# Working through a minibinder interface with TsaE

The starting design is a 92-residue minibinder that lays its first strand alongside a target strand and rests its second helix on the neighbouring surface. Its target is the tRNA threonylcarbamoyladenosine biosynthesis protein TsaE from Flavobacteriales.

Target sequence: MFFKYHLEEIKAAANYLDKNIQTSIVCFNGPMGSGKTTLISALCSKWNVKDLVSSPTFSIVNQYEILNKGSLFHFDFYRLNSIEEALDIGVEEYLDSGSICLIEWGERIKRLLPENINIVELILEENDFRTLKISHK

Starting design: GREDAREYFLNFPDAALGKIYHVRIIVYRDGDGIVFIVFIQEGERLFSYPSRPANRDEFERFMREIAEDVSSSFLRFLYPFLFNIFKRRRRR

A model of the two together, with the target as the first chain:
């Protein structure tokens, strides 16, 4: 499934994601600057996350609350030096919890990712367009 | 620093308080204990919690010290994070 959008159309991209993601664990793949965090922020806003969602690039995990639906975890493994760091914090317990987990740089913990996840790939296009591709692992 | 030292950063927005907790954790093994240095920033206030728990009772005492200064919702986020490090790094 593919959806092309301009950066100014971030709400439309979030609507598309909301209608098409099927799993609680969602990995967002794409190069630095592709807009992964911006898209995640827009999706969280659609889900009524009240707090300002920002890049956790300096933090390994941020927790937010979805009104009447429980916790949402936003992981960013950009600064991960080894898979041992992820194992030490018990990332598997978050993934097994049933809570929503939105993951940036998930390839750094590929071995720990379960089956049955959605992968959102952001592809940079010309003129500030992006193509997002949703697949199911 | 120590070669086995690890550093983690976490953020927790607390909607009930209208505040964000920013957390920096330095952790390394020291004999049979785990050294934690936990920095918690709430707005312009910075709190520091150094500890070296060697068993579950000492870990719980450490968590009670933090609990006196933070919201219960933040503690529910922080506790499992620190406890997983504590139990997993002690086994190694």
């Amino acid at each position: 499934m593919f959806f092309k959008y301009h950066l100014e159309e971030i709400k439309a991209a979030a609507n598309y994601l909301d209608k098409n993601i099927q799993t609680s664990i969602v990995c967002f793949n794409g190069p630095m600057g592709s807009g992964k965090t911006t898209l995640i922020s827009a999706l969280c806003s659609k889900w009524n996350v009240k707090d300002l969602v920002s890049s956790p690039t300096f933090s390994i995990v941020n927790q937010y609350e979805i009104l009447n639906k429980g916790s949402l975890f936003h992981f960013d493994f950009y600064r991960l030096n080894s898979i041992e760091e992820a194992l030490d914090i018990g990332v598997e317990e978050y993934l097994d919890s049933g809570s929503i987990c939105l993951i940036e740089w998930g390839e750094r913990i590929k071995r720990l990712l379960p089956e049955n996840i959605n992968i959102v790939e952001l592809i940079l296009e010309e003129n500030d367009f992006r193509t997002l591709k949703i697949s199911h692992k | 620093g120590r070669e086995d030292a690890r550093e983690y950063f976490l953020n927790f927005p607390d909607a009930a308080l209208g505040k964000i907790y920013h957390v920096r954790i330095i952790v390394y093994r020291d004999g049979d204990g785990i050294v934690f240095i936990v920095f918690i920033q709430e707005g312009e206030r910075l709190f520091s919690y150094p500890s070296r728990p060697a068993n579950r009772d000492e870990f719980e005492r450490f968590m009670r010290e933090i609990a006196e200064d933070v919201s219960s919702s933040f503690l529910r986020f922080l506790y499992p994070f620190l406890f997983n490090i504590f139990k997993r790094r002690r086994r190694r």

Binder F9 and N11 make backbone hydrogen bonds along target I60, V61 and Q63. Binder Y8, L10, F77, F81 and I85 cover a hydrophobic patch formed by target I60, V61 and I89, while arginines and a lysine meet an acidic rim of target E84, D88, E92 and E93.

All structures and outcomes here come from computation, not measurement. Each step makes replacements in the running best, initially the starting design. Residues belong to the binder unless marked as the target's.

## The interface edges and the scaffold behind them

Problem 1. F12 lies against target Q63. R88 touches target D88, hydrogen-bonds to the backbone of target L87 and forms a salt bridge with target E92. Should F12I/R88L be a priority to make?

Solution. No, predicted binding falls, and the variant cannot be placed reliably. Leucine cannot form arginine's salt bridge, a plausible cost, though losing the F12 ring may also matter.

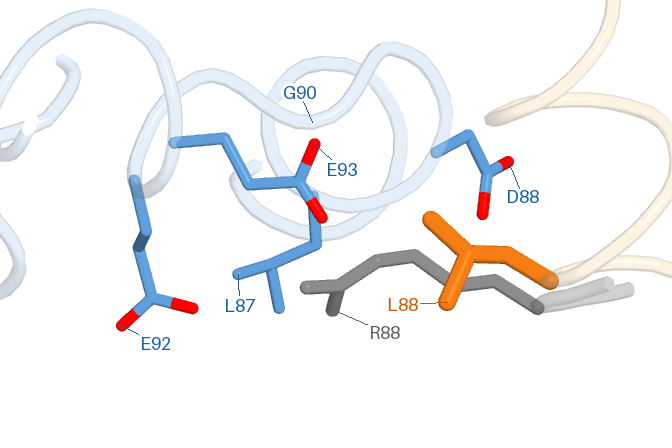
R88L near target L87, D88 and E92, with the old side chain gray, the new one orange and target residues blue. Dashes in these pictures mark polar contacts in a single prediction; the discussion ignores those that don't recur across predictions.

Problem 2. A67, in the first helix, has no steady target contact, and R89 leans on target D88. Would you expect A67S/R89Q to help engagement?

Solution. No, it should hinder engagement, and no clear binding mode emerges. Less positive charge near the acidic rim or a less stable first helix could be responsible.

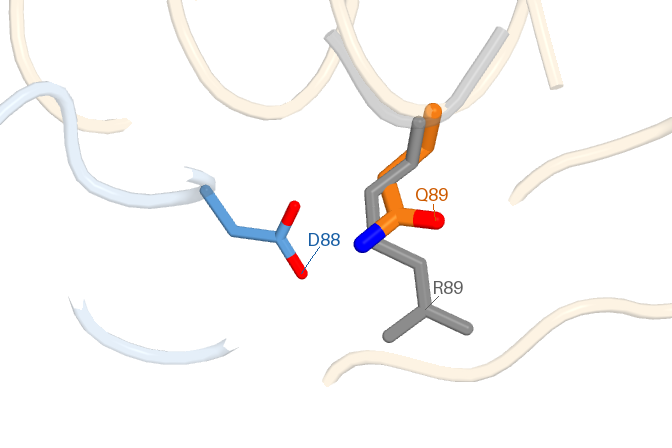
R89Q near target D88, with the variant laid onto the earlier design's pose.

Problem 3. Neither V27, in the second strand, nor the loop residue E44 consistently touches the target. Would V27F/E44S disrupt binding?

Solution. Yes, modelled binding is disrupted and the placement becomes uncertain. The contacts do not explain this, though a bulky ring might disturb the binder's fold.

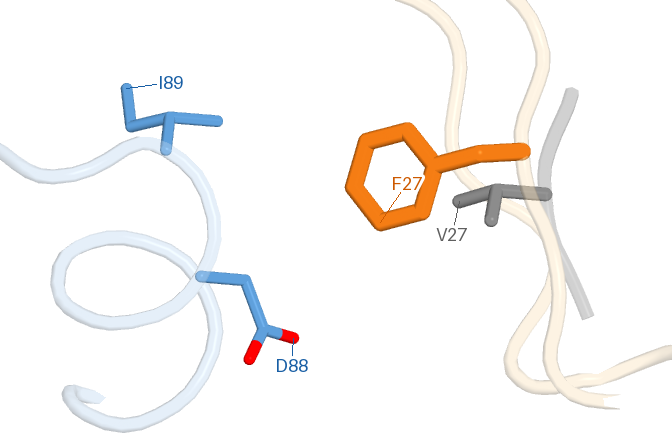
V27F shown with target D88 and I89.

## The paired strands and the hydrophobic patch

Problem 4. L10 rests on target V61. Besides its backbone pairing, N11 hydrogen-bonds to target S59 and N62. Does L10S/N11M gain or lose affinity?

Solution. It loses predicted affinity, leaving no dependable contacts to inspect. Serine offers little cover for a valine and methionine lacks asparagine's amide, so either could contribute.

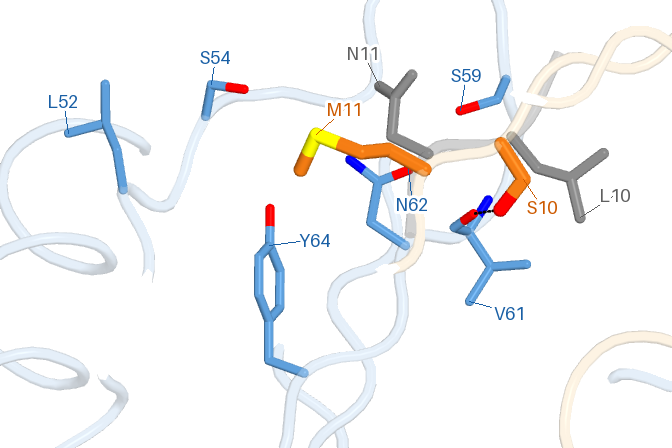
L10S/N11M near target S59, V61 and N62.

Problem 5. N11 bonds to target S59 and N62, while F81 covers target I60, V61 and I89. Does N11D/F81S strengthen binding?

Solution. No, computed binding weakens and the binder has no settled position. Serine probably leaves the patch uncovered, although the aspartate's charge may share the blame.

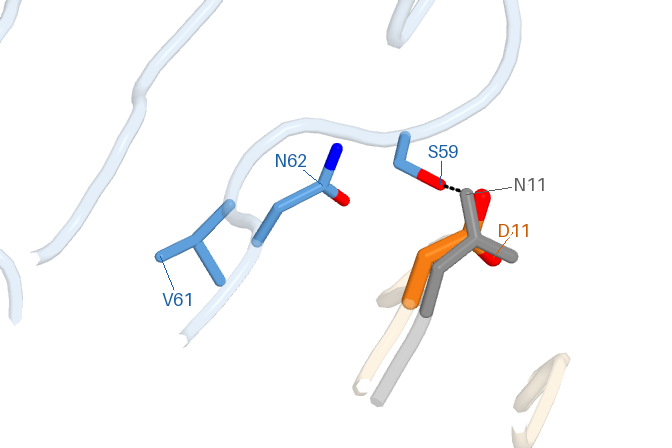
N11D near target S59, V61 and N62.

Problem 6. L10K/N11T puts a charged residue at the contact with target V61 and shortens the side chain that reaches target S59 and N62. Does it deserve priority?

Solution. No, binding is predicted to fall, with no trustworthy arrangement of the complex. Lysine may suit the nonpolar contact poorly, and threonine may not reach asparagine's partners.

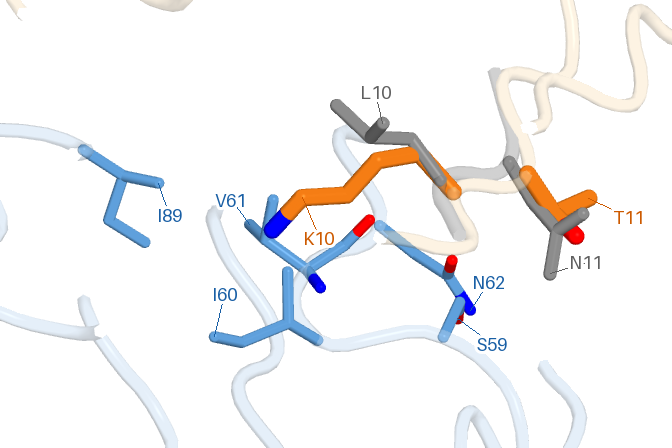
L10K/N11T near target S59, V61 and N62, with the variant laid onto the earlier design's pose.

Problem 7. L10 and F77 both touch target V61, and F77 also meets target Q63. Should L10W/F77T help the binder engage?

Solution. No, poorer engagement is expected, and the docking is unresolved. Tryptophan may crowd one side of target V61 while threonine leaves a gap on another.

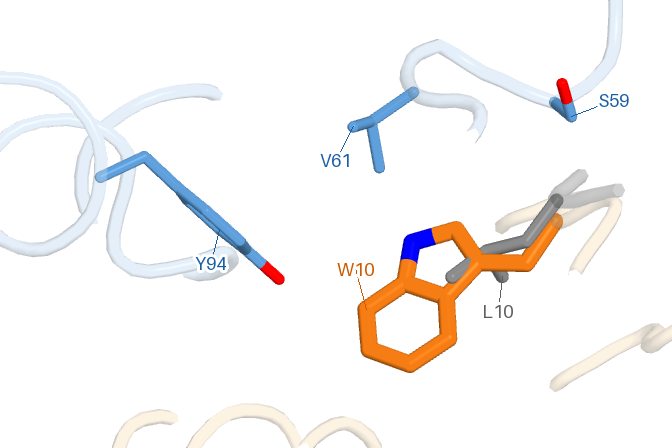
L10W near target S59, V61 and Y94.

Problem 8. F81 sits on the hydrophobic patch. I85 touches target I89 and shares a backbone hydrogen bond with target D88. Would F81W/I85N disrupt binding?

Solution. Yes, predicted binding suffers, and no convincing fit is found. The larger ring may not be accommodated, or asparagine may be too polar beside target I89.

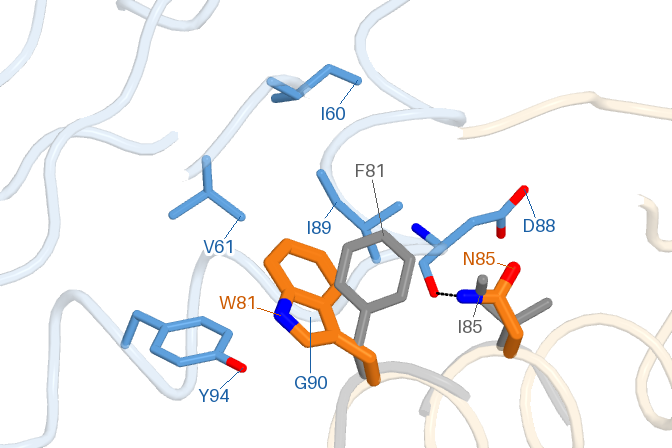
F81W/I85N near target I60, V61, D88 and I89.

Problem 9. N11 bonds along the target strand, and P13 contacts target D51 and Y64. Does N11Y/P13N gain or lose affinity?

Solution. Neither: predicted affinity is about the same, so the running best stays. Both new residues hydrogen-bond to target D51, and Y11 still touches target N62. N11's hydrogen bonds disappear, as do N84's contacts with target I89 and R88's salt bridge to target E92. Gains and losses may roughly cancel.

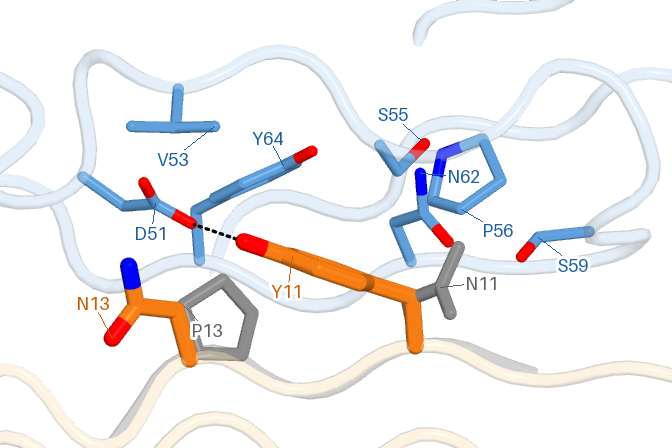
N11Y/P13N near target D51, N62 and Y64.

## The second helix and the acidic rim

Problem 10. F77 contacts target V61 and Q63, and F81 contacts target I60, V61 and I89. Does F77Y/F81L strengthen binding?

Solution. No, modelled binding gets weaker and the binder's position is in doubt. Both replacements are conservative, which suggests that shape matters here as well as hydrophobicity, though their effects cannot be separated.

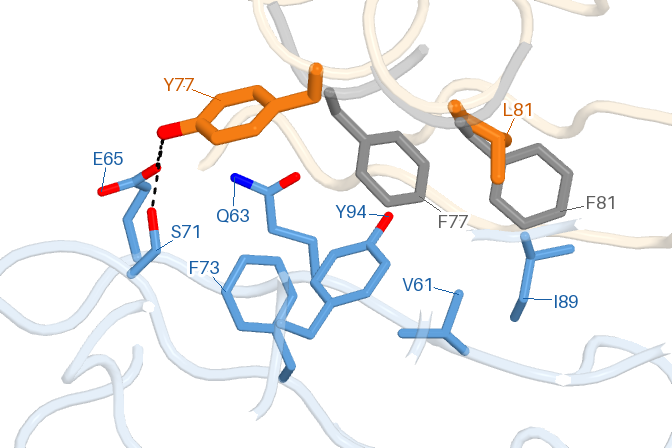
F77Y/F81L near target V61, Q63 and I89.

Problem 11. R6 touches target E85 and forms a salt bridge with target D88, while R92 pairs with target E84 and D88. Should R6A/R92K be prioritized?

Solution. No, computed binding falls and the complex is poorly defined. Alanine removes a charge, and lysine lacks arginine's broad hydrogen-bonding tip, so either may loosen the hold on the rim.

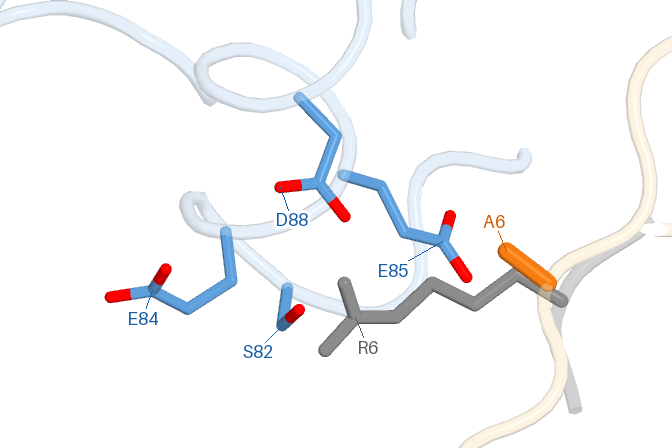
R6A near target E84, E85 and D88.

Problem 12. P80, in the second helix, has no lasting target contact, and R89 rests against target D88. Would you expect P80F/R89L to help engagement?

Solution. Yes, it is predicted to help, and the variant becomes the running best. F80 now lies against target E93 and Y94, while L89 only grazes target D88. N84 loses its hydrogen bond to target I89, and R88 its salt bridge to target E92. The new ring contact and removal of a helix proline could explain the gain, but R89L may contribute.

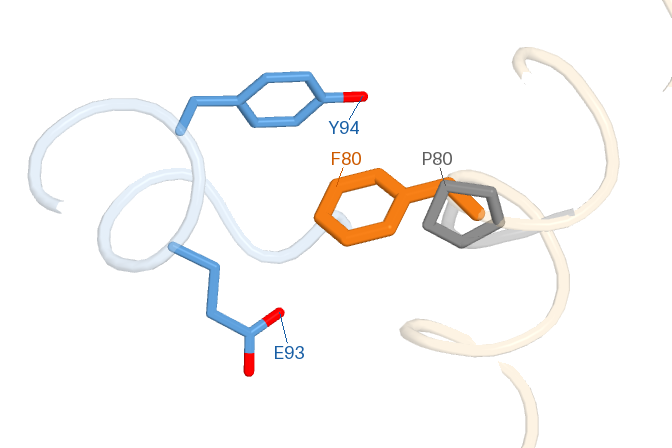
P80F near target E93 and Y94.

Problem 13. F12 contacts target Q63, and F80 contacts target E93 and Y94. Would F12V/F80Q disrupt binding?

Solution. Yes, predicted binding is disrupted. Neither new side chain holds a steady contact, and F9 and N11 stop packing against target S59 and N62, respectively. One or both rings probably help seat the binder.

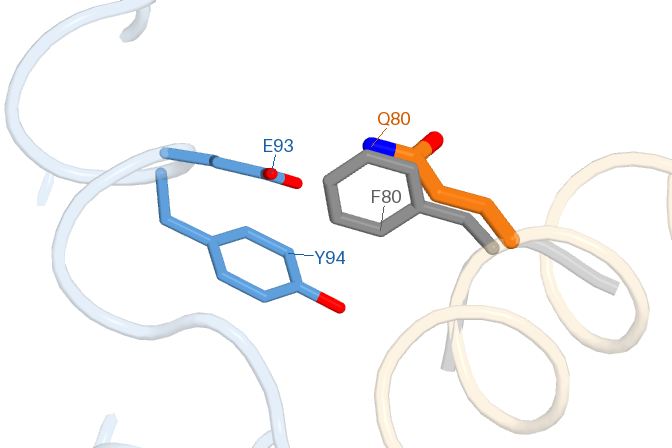
F80Q shown with target E93 and Y94.

## Along the first strand

Problem 14. In the running best, P13 touches target Y64, while R24, in the second strand, has no stable target contact. Does P13S/R24Y gain or lose affinity?

Solution. It gains a great deal of predicted affinity and becomes the running best. S13 makes backbone hydrogen bonds with target Q63 and E65, while Y24 finds no steady partner. Y8 now packs against target E85 and bonds to its side chain instead of its backbone, and L10 regains contact with target V61. Proline has no backbone NH to donate, so replacing it probably lets the strand pairing extend. An indirect effect of R24Y remains possible.

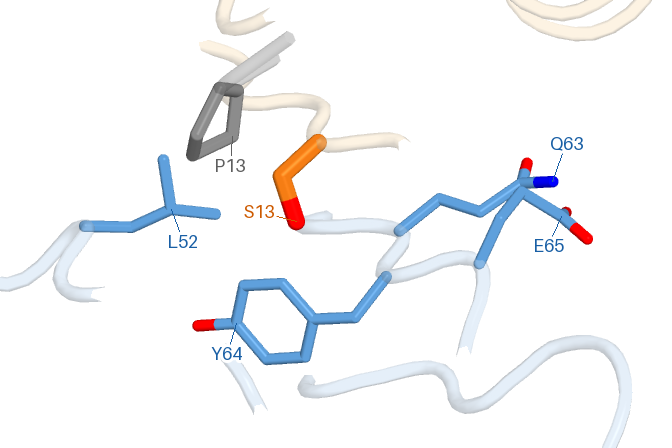
P13S near target Q63, Y64 and E65.

Problem 15. L10 meets target V61, and F81 spans target I60, V61 and I89. Does L10R/F81K strengthen binding?

Solution. No, computed binding is far weaker, with no credible placement. Burying charges against a nonpolar patch is the likely penalty, consistent with the losses in every earlier step that replaces either residue.

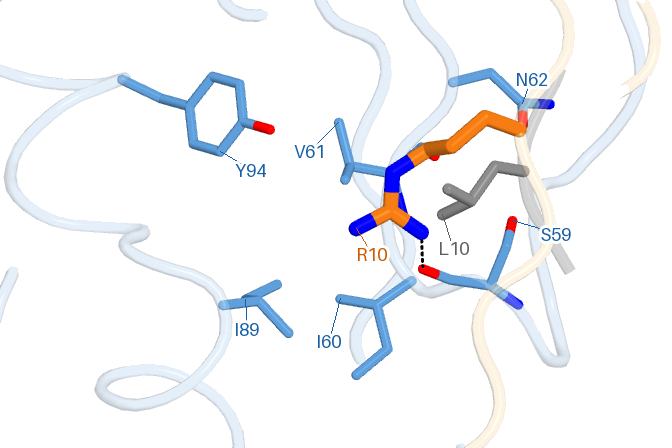
L10R near target I60, V61 and I89.

Problem 16. S13 pairs through its backbone with target Q63 and E65, and the loop residue A16 just brushes target L67. Should S13A/A16S be prioritized?

Solution. There is no particular reason: predicted binding is about the same, and the running best stays. A13 keeps the pairing and touches target L52 and Y64, while S16 still only skims target L67. This suggests that the backbone at position 13 matters more than serine's hydroxyl.

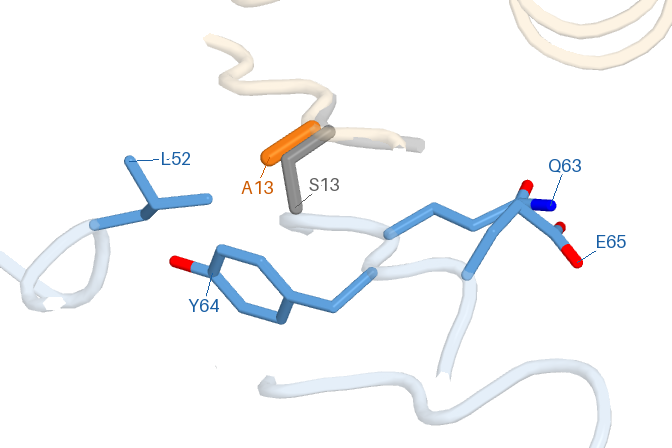
S13A near target L52, Q63, Y64 and E65.

## The whole interface

The overall best carries P13S/R24Y/P80F/R89L. It is predicted to bind far better than the starting design, through a confidently modelled interface.

Final design: GREDAREYFLNFSDAALGKIYHVYIIVYRDGDGIVFIVFIQEGERLFSYPSRPANRDEFERFMREIAEDVSSSFLRFLYFFLFNIFKRLRRR

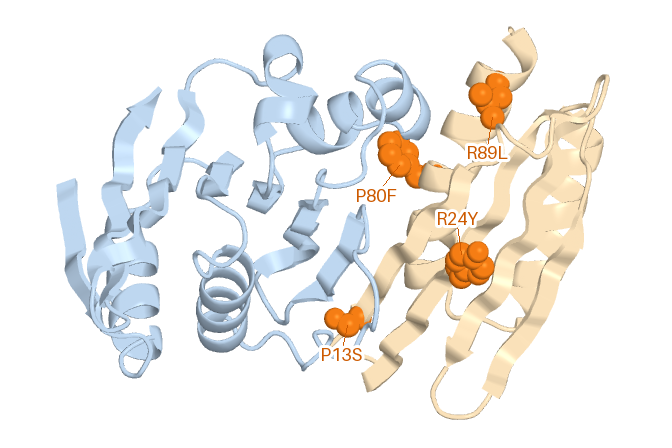
The final complex, with the target pale blue, the binder pale orange and side chains that differ from the start as orange spheres.

The predictions favor a binder strand that pairs with the target from I60 to E65, using the backbones of binder positions 9, 11, 13 and 15. Serine or alanine suits position 13, where proline appears to interrupt the pairing. Asparagine at 11 adds side-chain hydrogen bonds, although tyrosine is tolerated alongside P13N.

They also favor Y8, L10, F77, F81 and I85 over the hydrophobic patch, F12 against target Q63 and E65, and F80 against target E93 and Y94. Arginines at 6, 88 and 92 complement the acidic rim around target D88. Because the replacements come in pairs, these individual preferences are inferences. The changes to avoid appear to be polar, charged or resized side chains on the patch, loss of the flanking rings, and removal of the arginines that form salt bridges.